User: The target is a HEPN domain-containing protein from Candidatus Gottesmanbacteria bacterium, and the binder is an antibody Fv.

Target: MNTYIALSSLAMDLDRVSIGLYRKSYKMADRFAEEALKRRREIDGKKVKPYIVKLLGDMERSLKSADNDRKAEDTLMYSTLFQNAALAIK

Starting design: VH: EVQLQQSGVELVRAGSSVKMSCKASGYDITKYQMNWVKQRPGQGLEWIGYNWAKFGVTTYNEKFKGKTTLTVDKSSNTAYMQLRSLTSEDSAVYFCARRGGKGLGHAFAYWGQGTTLTVSS VL: DIQMTQIPSSLSASLGDRVSISCRASQDLFFRLNWYQQKPDGTIKLLIYFADRLYSGVPSRFSGSGSGTDYSLTISNLEQEDIATYFCQQSDSFPWTFGGGTKLEIK

Predicted structure:
């Protein structure tokens, strides 16, 4: 998987988690969280800047949270940062 | 409480550069992206890009990537947009804008009053 | 880039009327659709975020609806202060893009 495509796909999946949580569509949020974790595994940490590697780990921990309001805000934040990282590689 | 105050009207010659400002009050400017939006007379709105100083990230609409530089000065709580190689196509009103946070997503809840730029030949 | 088609480009209506403005996107926005009002003096304000959520302080006569590629803004019981240009904006994918605007006049 191209790193640009993997980061962009991850960003999209996390945005959909955020949307699902805010709309209380919890099955949607769970589905996109599973997709996000699949995309995360496709990202080679050696091909991104160190701060992105840290954010990937922080994002994974955030997806395990039971606090849906905080998770919805955090997933939007991670979505934005990973989209920025994808654009920087392009 | 959150307010964005933009610099005044600019009248400049073609070929030169201009740097306009957006001073934030009521929050730490580095915490949120500072967006910039262009509106040509009688036309719609175009998103230029943003600077997100907390993360050292600047993101541009590709259309504006050679034209603009977006910066933030933390000490004065002020964002800047520089436009270079000015032409008549750059004559417009330019807005700074910040997303609302707190579940508003990327919606721009706070807007500056706009800076009118006129480029003379 | 996501193209945003906003219809109509201009609209004339009477005080007390109900009007609707259409915004169509070239791809699914997943509710990342916002509406803004620009008053004649140039000031811009957020009205609706997340397709159908009313921003704080905005009169309840404003409402948003839609999903996928098709969204709308409805203004009920038009008032004089509603004279403005209205813009939809997608915030799903960079670059964020706006509709062409709808200029509302009251006669």
């Amino acid at each position: 998987m191209n790193t640009y495509i993997a980061l962009s796909s991850l960003a999209m999946d996390l945005d959909r988690v955020s949307i699902g949580l805010y709309r209380k569509s919890y099955k949607m949020a769970d589905r996109f969280a599973e997709e996000a974790l699949k995309r995360r595994r496709e990202i080679d940490g050696k091909k991104v800047k160190p701060y992105i590697v840290k954010l990937l780990g922080d994002m994974e921990r955030s997806l395990k949270s039971a606090d849906n309001d905080r998770k919805a805000e955090d997933t939007l934040m991670y979505s934005t940062l990973f989209q920025n990282a994808a654009l920087a590689i392009k | 409480e959150v307010q964005l105050q933009q610099s005044g009207v600019e009248l400049v010659r073609a070929g030169s550069s201009v740097k306009m400002s957006c001073k934030a009050s009521g929050y730490d400017i580095t915490k949120y992206q500072m967006n910039w939006v262009k509106q040509r007379p009688g036309q719609g709105l175009e998103w230029i890009g943003y600077n997100w100083a907390k993360f050292g990230v600047t993101t541009y609409n590709e259309k504006f990537k050679g034209k603009t530089t977006l910066t933030v000065d933390k000490s004065s709580n002020t964002a800047y947009m520089q436009l270079r190689s000015l032409t008549s196509e750059d004559s417009a009103v330019y807005f700074c804008a910040r997303r609302g946070g707190k579940g508003l997503g990327h919606a721009f809840a706070y807007w500056g009053q706009g800076t009118t730029l006129t480029v003379s030949s | 880039d996501i193209q945003m088609t906003q219809i109509p480009s201009s609209l004339s209506a009477s005080l007390g009327d109900r009007v609707s403005i259409s915004c169509r996107a070239s791809q699914d926005l997943f509710f990342r659709l916002n509406w803004y009002q620009q008053k004649p003096d140039g000031t811009i304000k957020l009205l609706i975020y997340f397709a159908d959520r009313l921003y704080s302080g905005v009169p309840s006569r404003f409402s948003g609806s839609g999903s996928g590629t098709d969204y709308s803004l409805t203004i009920s019981n038009l008032e004089q202060e509603d004279i403005a240009t209205y813009f939809c904006q997608q915030s799903d994918s960079f670059p964020w893009t706006f509709g062409g605007g709808t200029k509302l006049e009251i006669k």

How does the design sit?

Model: It lies against a helical surface. Heavy Trp52 and Phe55 cover the patch around target Thr80 and Leu81, while heavy Tyr50, Val57 and Thr59 meet target Asn84. Heavy His106 rests on target Leu76 and Thr80. The light loops span target Asp15 to Arg23 and also reach target Gln83 and Leu87.

All structures and binding outcomes here are computed predictions, not measurements. Numbering is sequential along each chain, with no antibody scheme.

User: Taking this as the parent sequence, should heavy Y50H + light F94Y be avoided?

Model: Yes, predicted binding drops sharply. Heavy Tyr50 hydrogen-bonds to target Asn84, and light Phe94 lies against target Gln83 and Leu87. Histidine shortens the first side chain and tyrosine adds a hydroxyl to the second. The candidate has no reliable pose, and either swap could be responsible.

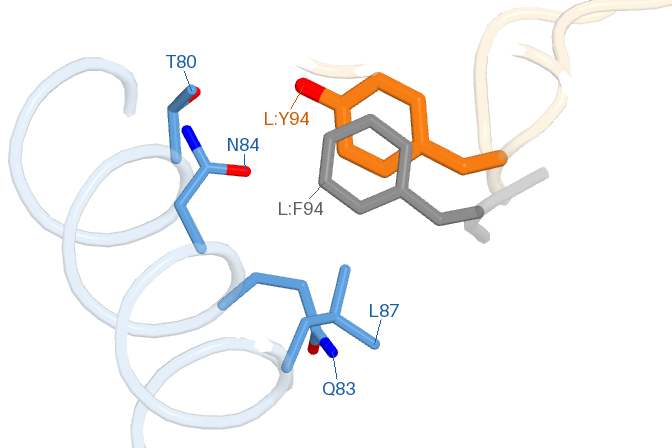
Light F94Y, with the old side chain gray, the new one orange, and target Thr80, Gln83, Asn84 and Leu87 blue. Dashes in these pictures mark polar contacts in a single prediction; only those that persist from model to model count as bonds in the text.

User: Rate heavy G105S + light R32I: helps, hurts, or neutral?

Model: It hurts predicted binding badly. Heavy Gly105 only grazes target Leu76, while light Arg32 forms a salt bridge with target Asp15. Isoleucine cannot pair with that charge, and serine may restrict the heavy loop, but the placement is uncertain and their effects cannot be separated.

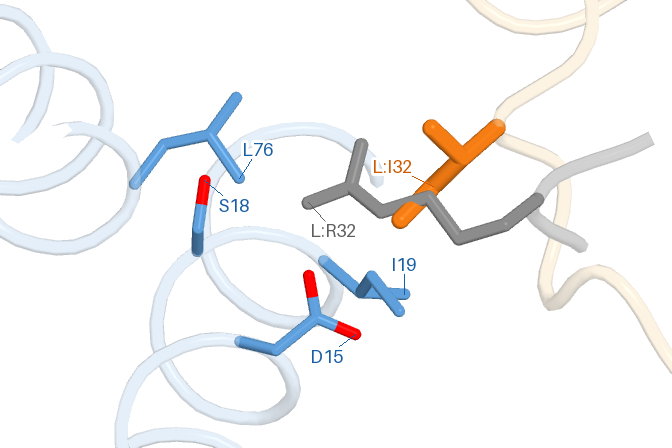
Light R32I with target Asp15, Ser18, Ile19 and Leu76.

User: Would heavy K102N disrupt binding to the target?

Model: Yes, modelled binding is severely disrupted. Heavy Lys102 just brushes target Glu73, yet with asparagine no dependable pose emerges. Lost charge attraction may matter, though so faint a contact hardly explains the drop.

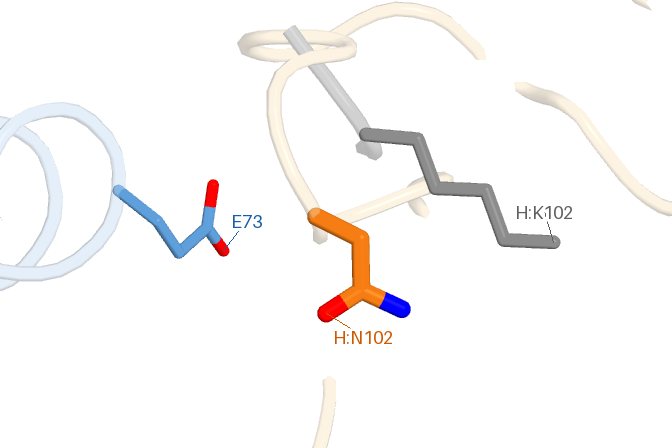
Heavy K102N with target Glu73.

User: Does heavy V57A + light F94L lose or gain affinity relative to the parent sequence?

Model: It loses a great deal of predicted affinity. Heavy Val57 touches target Asn84, next to the patch under light Phe94. Both swaps shrink nonpolar side chains, perhaps leaving that helix poorly covered, but the new contacts are too uncertain to read.

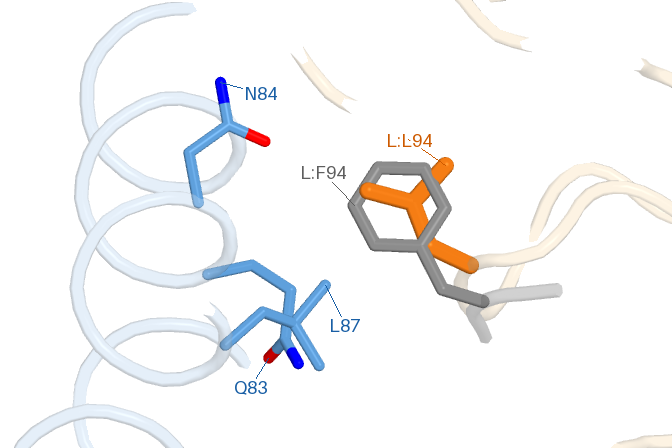
Light F94L with target Gln83, Asn84 and Leu87.

User: True or false: light R32Q + light F94N makes this a weaker binder.

Model: False; predicted binding barely shifts. Light Gln32 replaces the salt bridge to target Asp15 with a hydrogen bond, and light Asn94 only skims target Leu87. Heavy Tyr50 moves from target Asn84 to Thr80, heavy His106 switches its hydrogen bond from target Thr80 to Asp15, and light Phe30 reaches target Met28. These adjustments may offset the losses. The parent sequence stays.

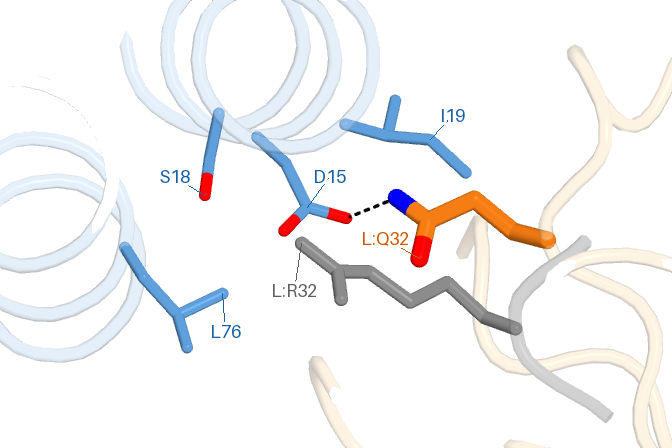
Light R32Q with target Asp15, Ser18, Ile19 and Leu76.

User: Should light F94G be avoided?

Model: Yes, computed binding falls steeply. Glycine removes the ring covering target Gln83 and Leu87, and the binder no longer docks convincingly. This lone swap suggests that the ring's packing matters here.

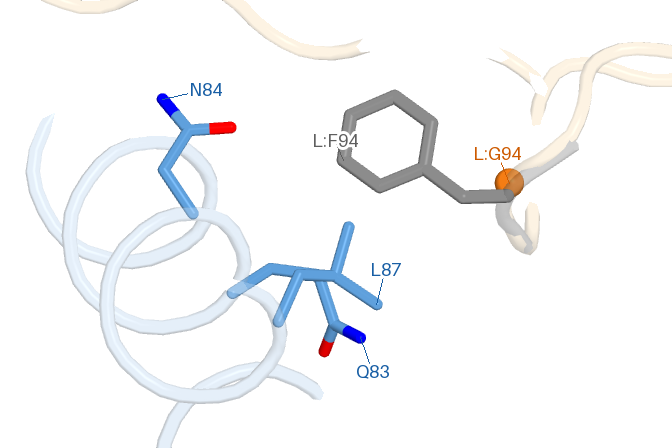
Light F94G laid onto the parent's pose, with target Gln83, Asn84 and Leu87.

User: Does light F30D help, hurt, or make no difference?

Model: It hurts greatly in the prediction. Light Phe30 lies against target Arg16. Aspartate could in principle pair with arginine, but no settled pose results, suggesting that a broad ring serves better than an opposite charge.

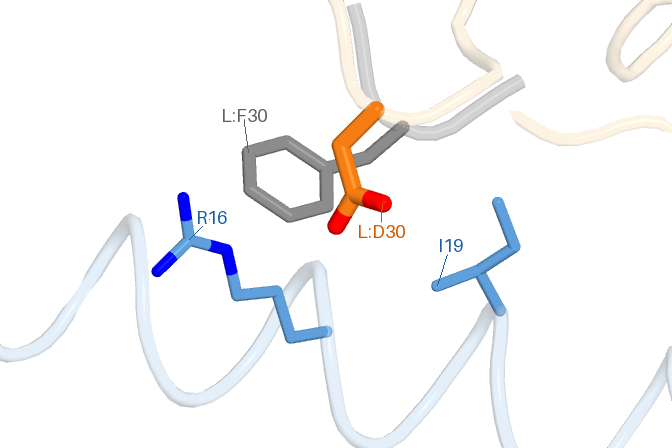
Light F30D with target Arg16 and Ile19.

User: Would heavy H106R disrupt binding?

Model: No, it greatly enhances predicted binding. Like histidine, heavy Arg106 touches target Leu76 and hydrogen-bonds to target Thr80, but it adds a salt bridge to target Asp15 and a hydrogen bond to target Ser79. Its long, charged side chain appears to tie two stretches of the target together.

Elsewhere, light Phe94 takes over contact with target Asn84 from heavy Tyr50, and light Arg32 leaves target Ile19. This candidate becomes the parent sequence.

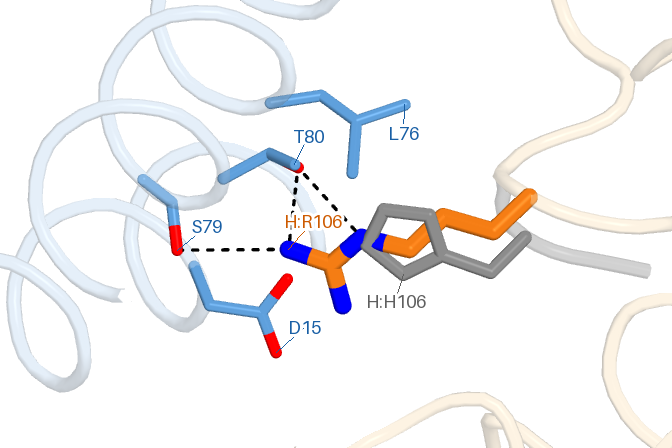
Heavy H106R with target Asp15, Leu76, Ser79 and Thr80.

User: Does light R32T + light S93A lose or gain affinity against that parent?

Model: It loses predicted affinity. Light Thr32 touches target Ile19 but gives up the salt bridge to target Asp15. Light Ala93 loses serine's faint contact with target Gln83. Light Phe94 also leaves target Asn84, although light Asp52 pairs with target Arg23. The missing bridge is a plausible cause, but neither swap is isolated.

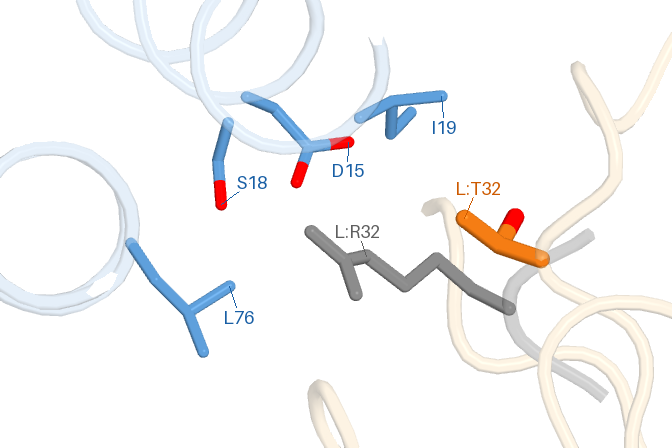
Light R32T with target Asp15, Ser18, Ile19 and Leu76.

User: True or false: heavy R106L weakens the binder.

Model: True, it is predicted to be much weaker. Leucine lies against target Leu76 and Met77 but cannot make arginine's polar links. The pose shifts, with the second heavy loop losing contacts at target Thr80, Leu81 and Asn84 and meeting target Lys54, Leu55 and Asp58. Nonpolar contact alone seems unable to hold the original position.

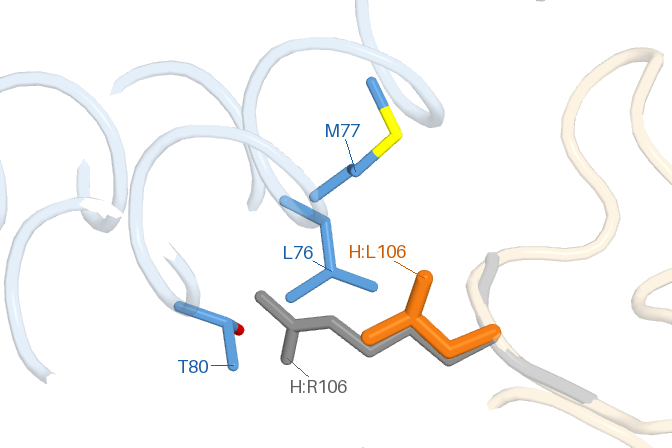
Heavy R106L, with the old binder laid onto the new pose, and target Leu76, Met77 and Thr80.

User: Should heavy R106H + light F94N be avoided?

Model: Yes, expected binding plunges. The swaps remove both the arginine bridging to target Asp15 and the ring over target Gln83, Asn84 and Leu87. No trustworthy pose remains, and both losses may contribute.

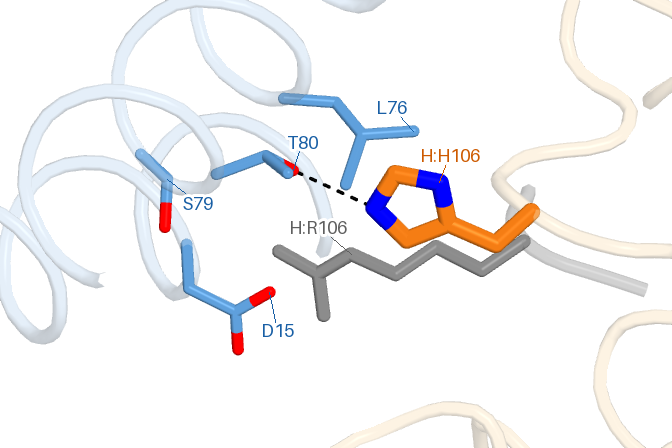
Heavy R106H with target Asp15, Leu76, Ser79 and Thr80.

User: Rate light F30Y: helps, hurts, or neutral?

Model: It hurts modelled binding. Tyrosine keeps phenylalanine's contact with target Arg16 and adds target Ile19, so the contacts do not explain the decline.

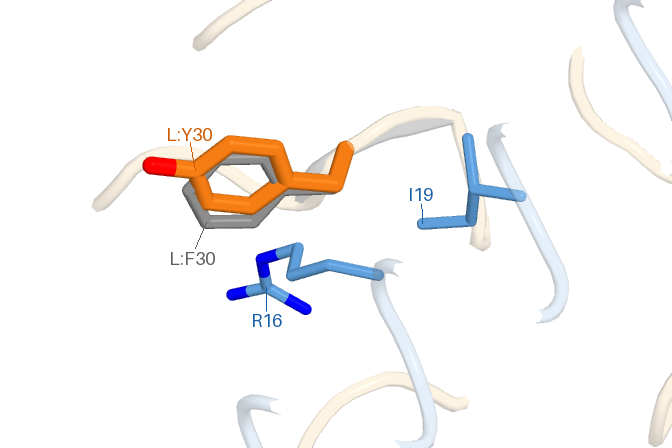
Light F30Y with target Arg16 and Ile19.

User: Would light F94N alone disrupt binding?

Model: Yes, predicted binding suffers badly. Small, polar asparagine replaces the ring over target Gln83, Asn84 and Leu87, and the binder cannot be placed reliably. The same swap is tolerated alongside light R32Q in the starting design, so the need for this ring apparently depends on the rest of the interface.

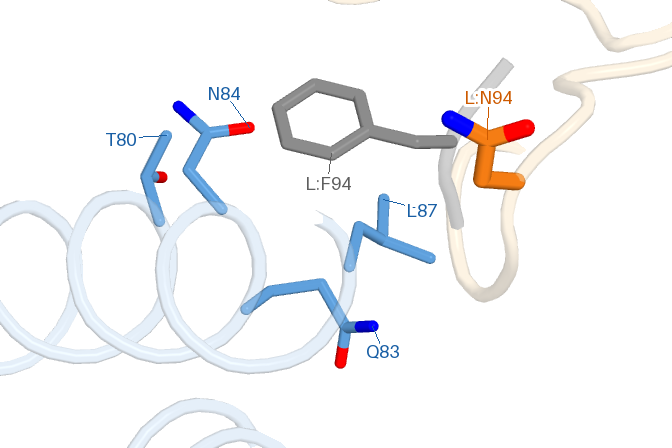
Light F94N with target Thr80, Gln83, Asn84 and Leu87.

User: Does heavy F55L lose or gain affinity?

Model: It loses much of its computed affinity. Heavy Phe55 covers a nonpolar patch of target Leu55, Met77 and Leu81. Leucine is also hydrophobic but may be too small to span it, though there is no clear pose to confirm this.

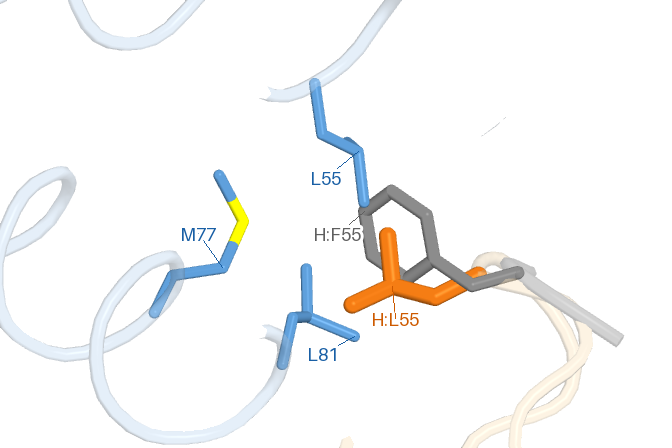
Heavy F55L laid onto the parent's pose, with target Leu55, Met77 and Leu81.

User: True or false: heavy V57A + light F94L weakens the parent sequence that carries heavy Arg106.

Model: True, it becomes weaker in the prediction. Heavy Val57 contacts target Tyr51 and Asn84, whereas alanine scarcely reaches the latter. Light Leu94 keeps target Gln83 and Leu87 but loses Asn84. This time a pose holds, with new backbone hydrogen bonds from light Leu94 and Asp92 to target Gln83, but they seem not to make up for the thinner packing.

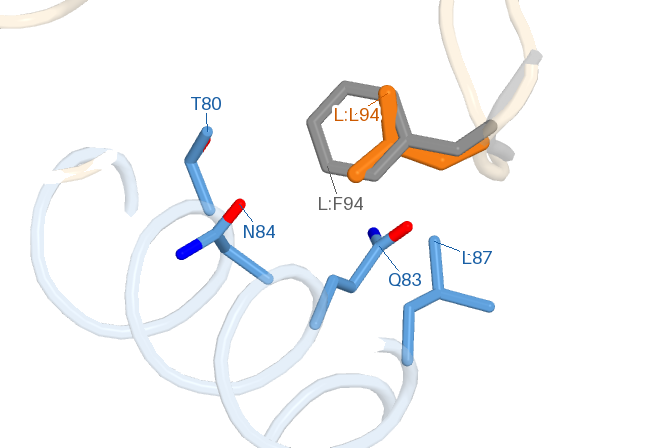
Light F94L with target Thr80, Gln83, Asn84 and Leu87.

User: Should light F30W + light D92F be avoided?

Model: No, it boosts predicted binding. Light Trp30 keeps the contact with target Arg16 and extends to target Met28 and Phe32. Light Asp92 puts a negative charge near target Asp15, whereas phenylalanine lies against both that residue and target Met12.

Light Arg32 regains target Ile19, and light Phe50 and Asp52 add polar links to target Arg23, while heavy Val57 leaves target Asn84. Wider nonpolar contact and less repulsion may both help, so neither swap gets sole credit. Both enter the parent sequence.

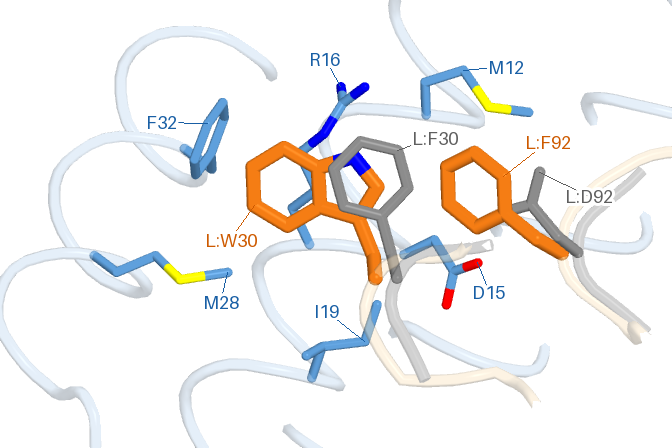
Light F30W + light D92F with target Met12, Asp15, Arg16, Ile19, Met28 and Phe32.

User: Rate light F31Q: helps, hurts, or neutral?

Model: Neutral, as modelled. Light Phe31 rests against target Arg23, and glutamine hydrogen-bonds to it instead, apparently an even trade. The parent sequence keeps phenylalanine.

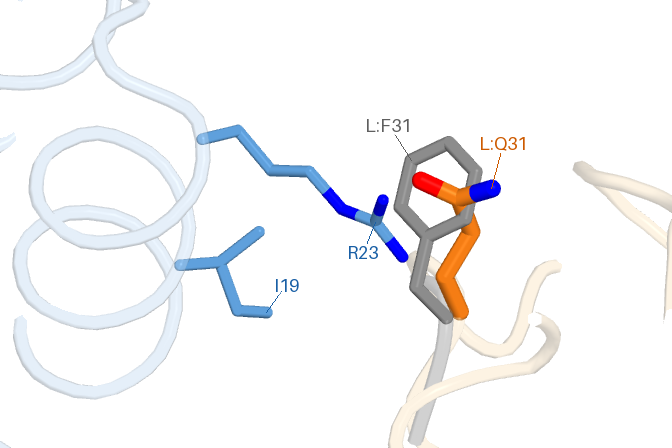
Light F31Q with target Ile19 and Arg23.

User: Which design is best overall?

Model: The one carrying heavy H106R + light F30W + light D92F. It is predicted to bind far better than the start, with a confidently modelled interface.

Final design: VH: EVQLQQSGVELVRAGSSVKMSCKASGYDITKYQMNWVKQRPGQGLEWIGYNWAKFGVTTYNEKFKGKTTLTVDKSSNTAYMQLRSLTSEDSAVYFCARRGGKGLGRAFAYWGQGTTLTVSS VL: DIQMTQIPSSLSASLGDRVSISCRASQDLWFRLNWYQQKPDGTIKLLIYFADRLYSGVPSRFSGSGSGTDYSLTISNLEQEDIATYFCQQSFSFPWTFGGGTKLEIK

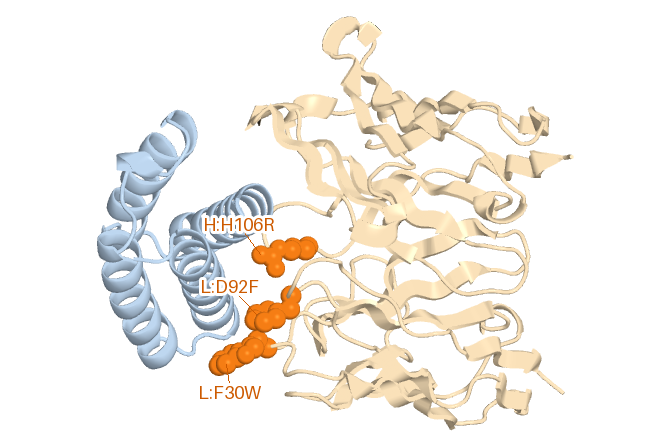
The whole final complex, with the target pale blue, the binder pale orange, and side chains that differ from the start as orange spheres.

User: What does this target want from a binder?

Model: Above all, the predictions favor arginine at heavy 106, linking target Asp15 with Ser79 and Thr80. Near target Asp15, they also favor keeping light Arg32, although glutamine is tolerated in one pairing.

Around that polar centre they favor broad rings: heavy Phe55 over target Met77 and Leu81, light Phe94 over target Gln83, Asn84 and Leu87, and light Trp30 together with light Phe92, reaching target Met12, Met28 and Phe32. Heavy Lys102 is worth keeping near target Glu73, while light 31 accepts either phenylalanine or glutamine.

They argue against histidine or leucine at heavy 106, asparagine at heavy 102, leucine at heavy 55, aspartate or tyrosine at light 30 and, in most settings, a smaller side chain at light 94.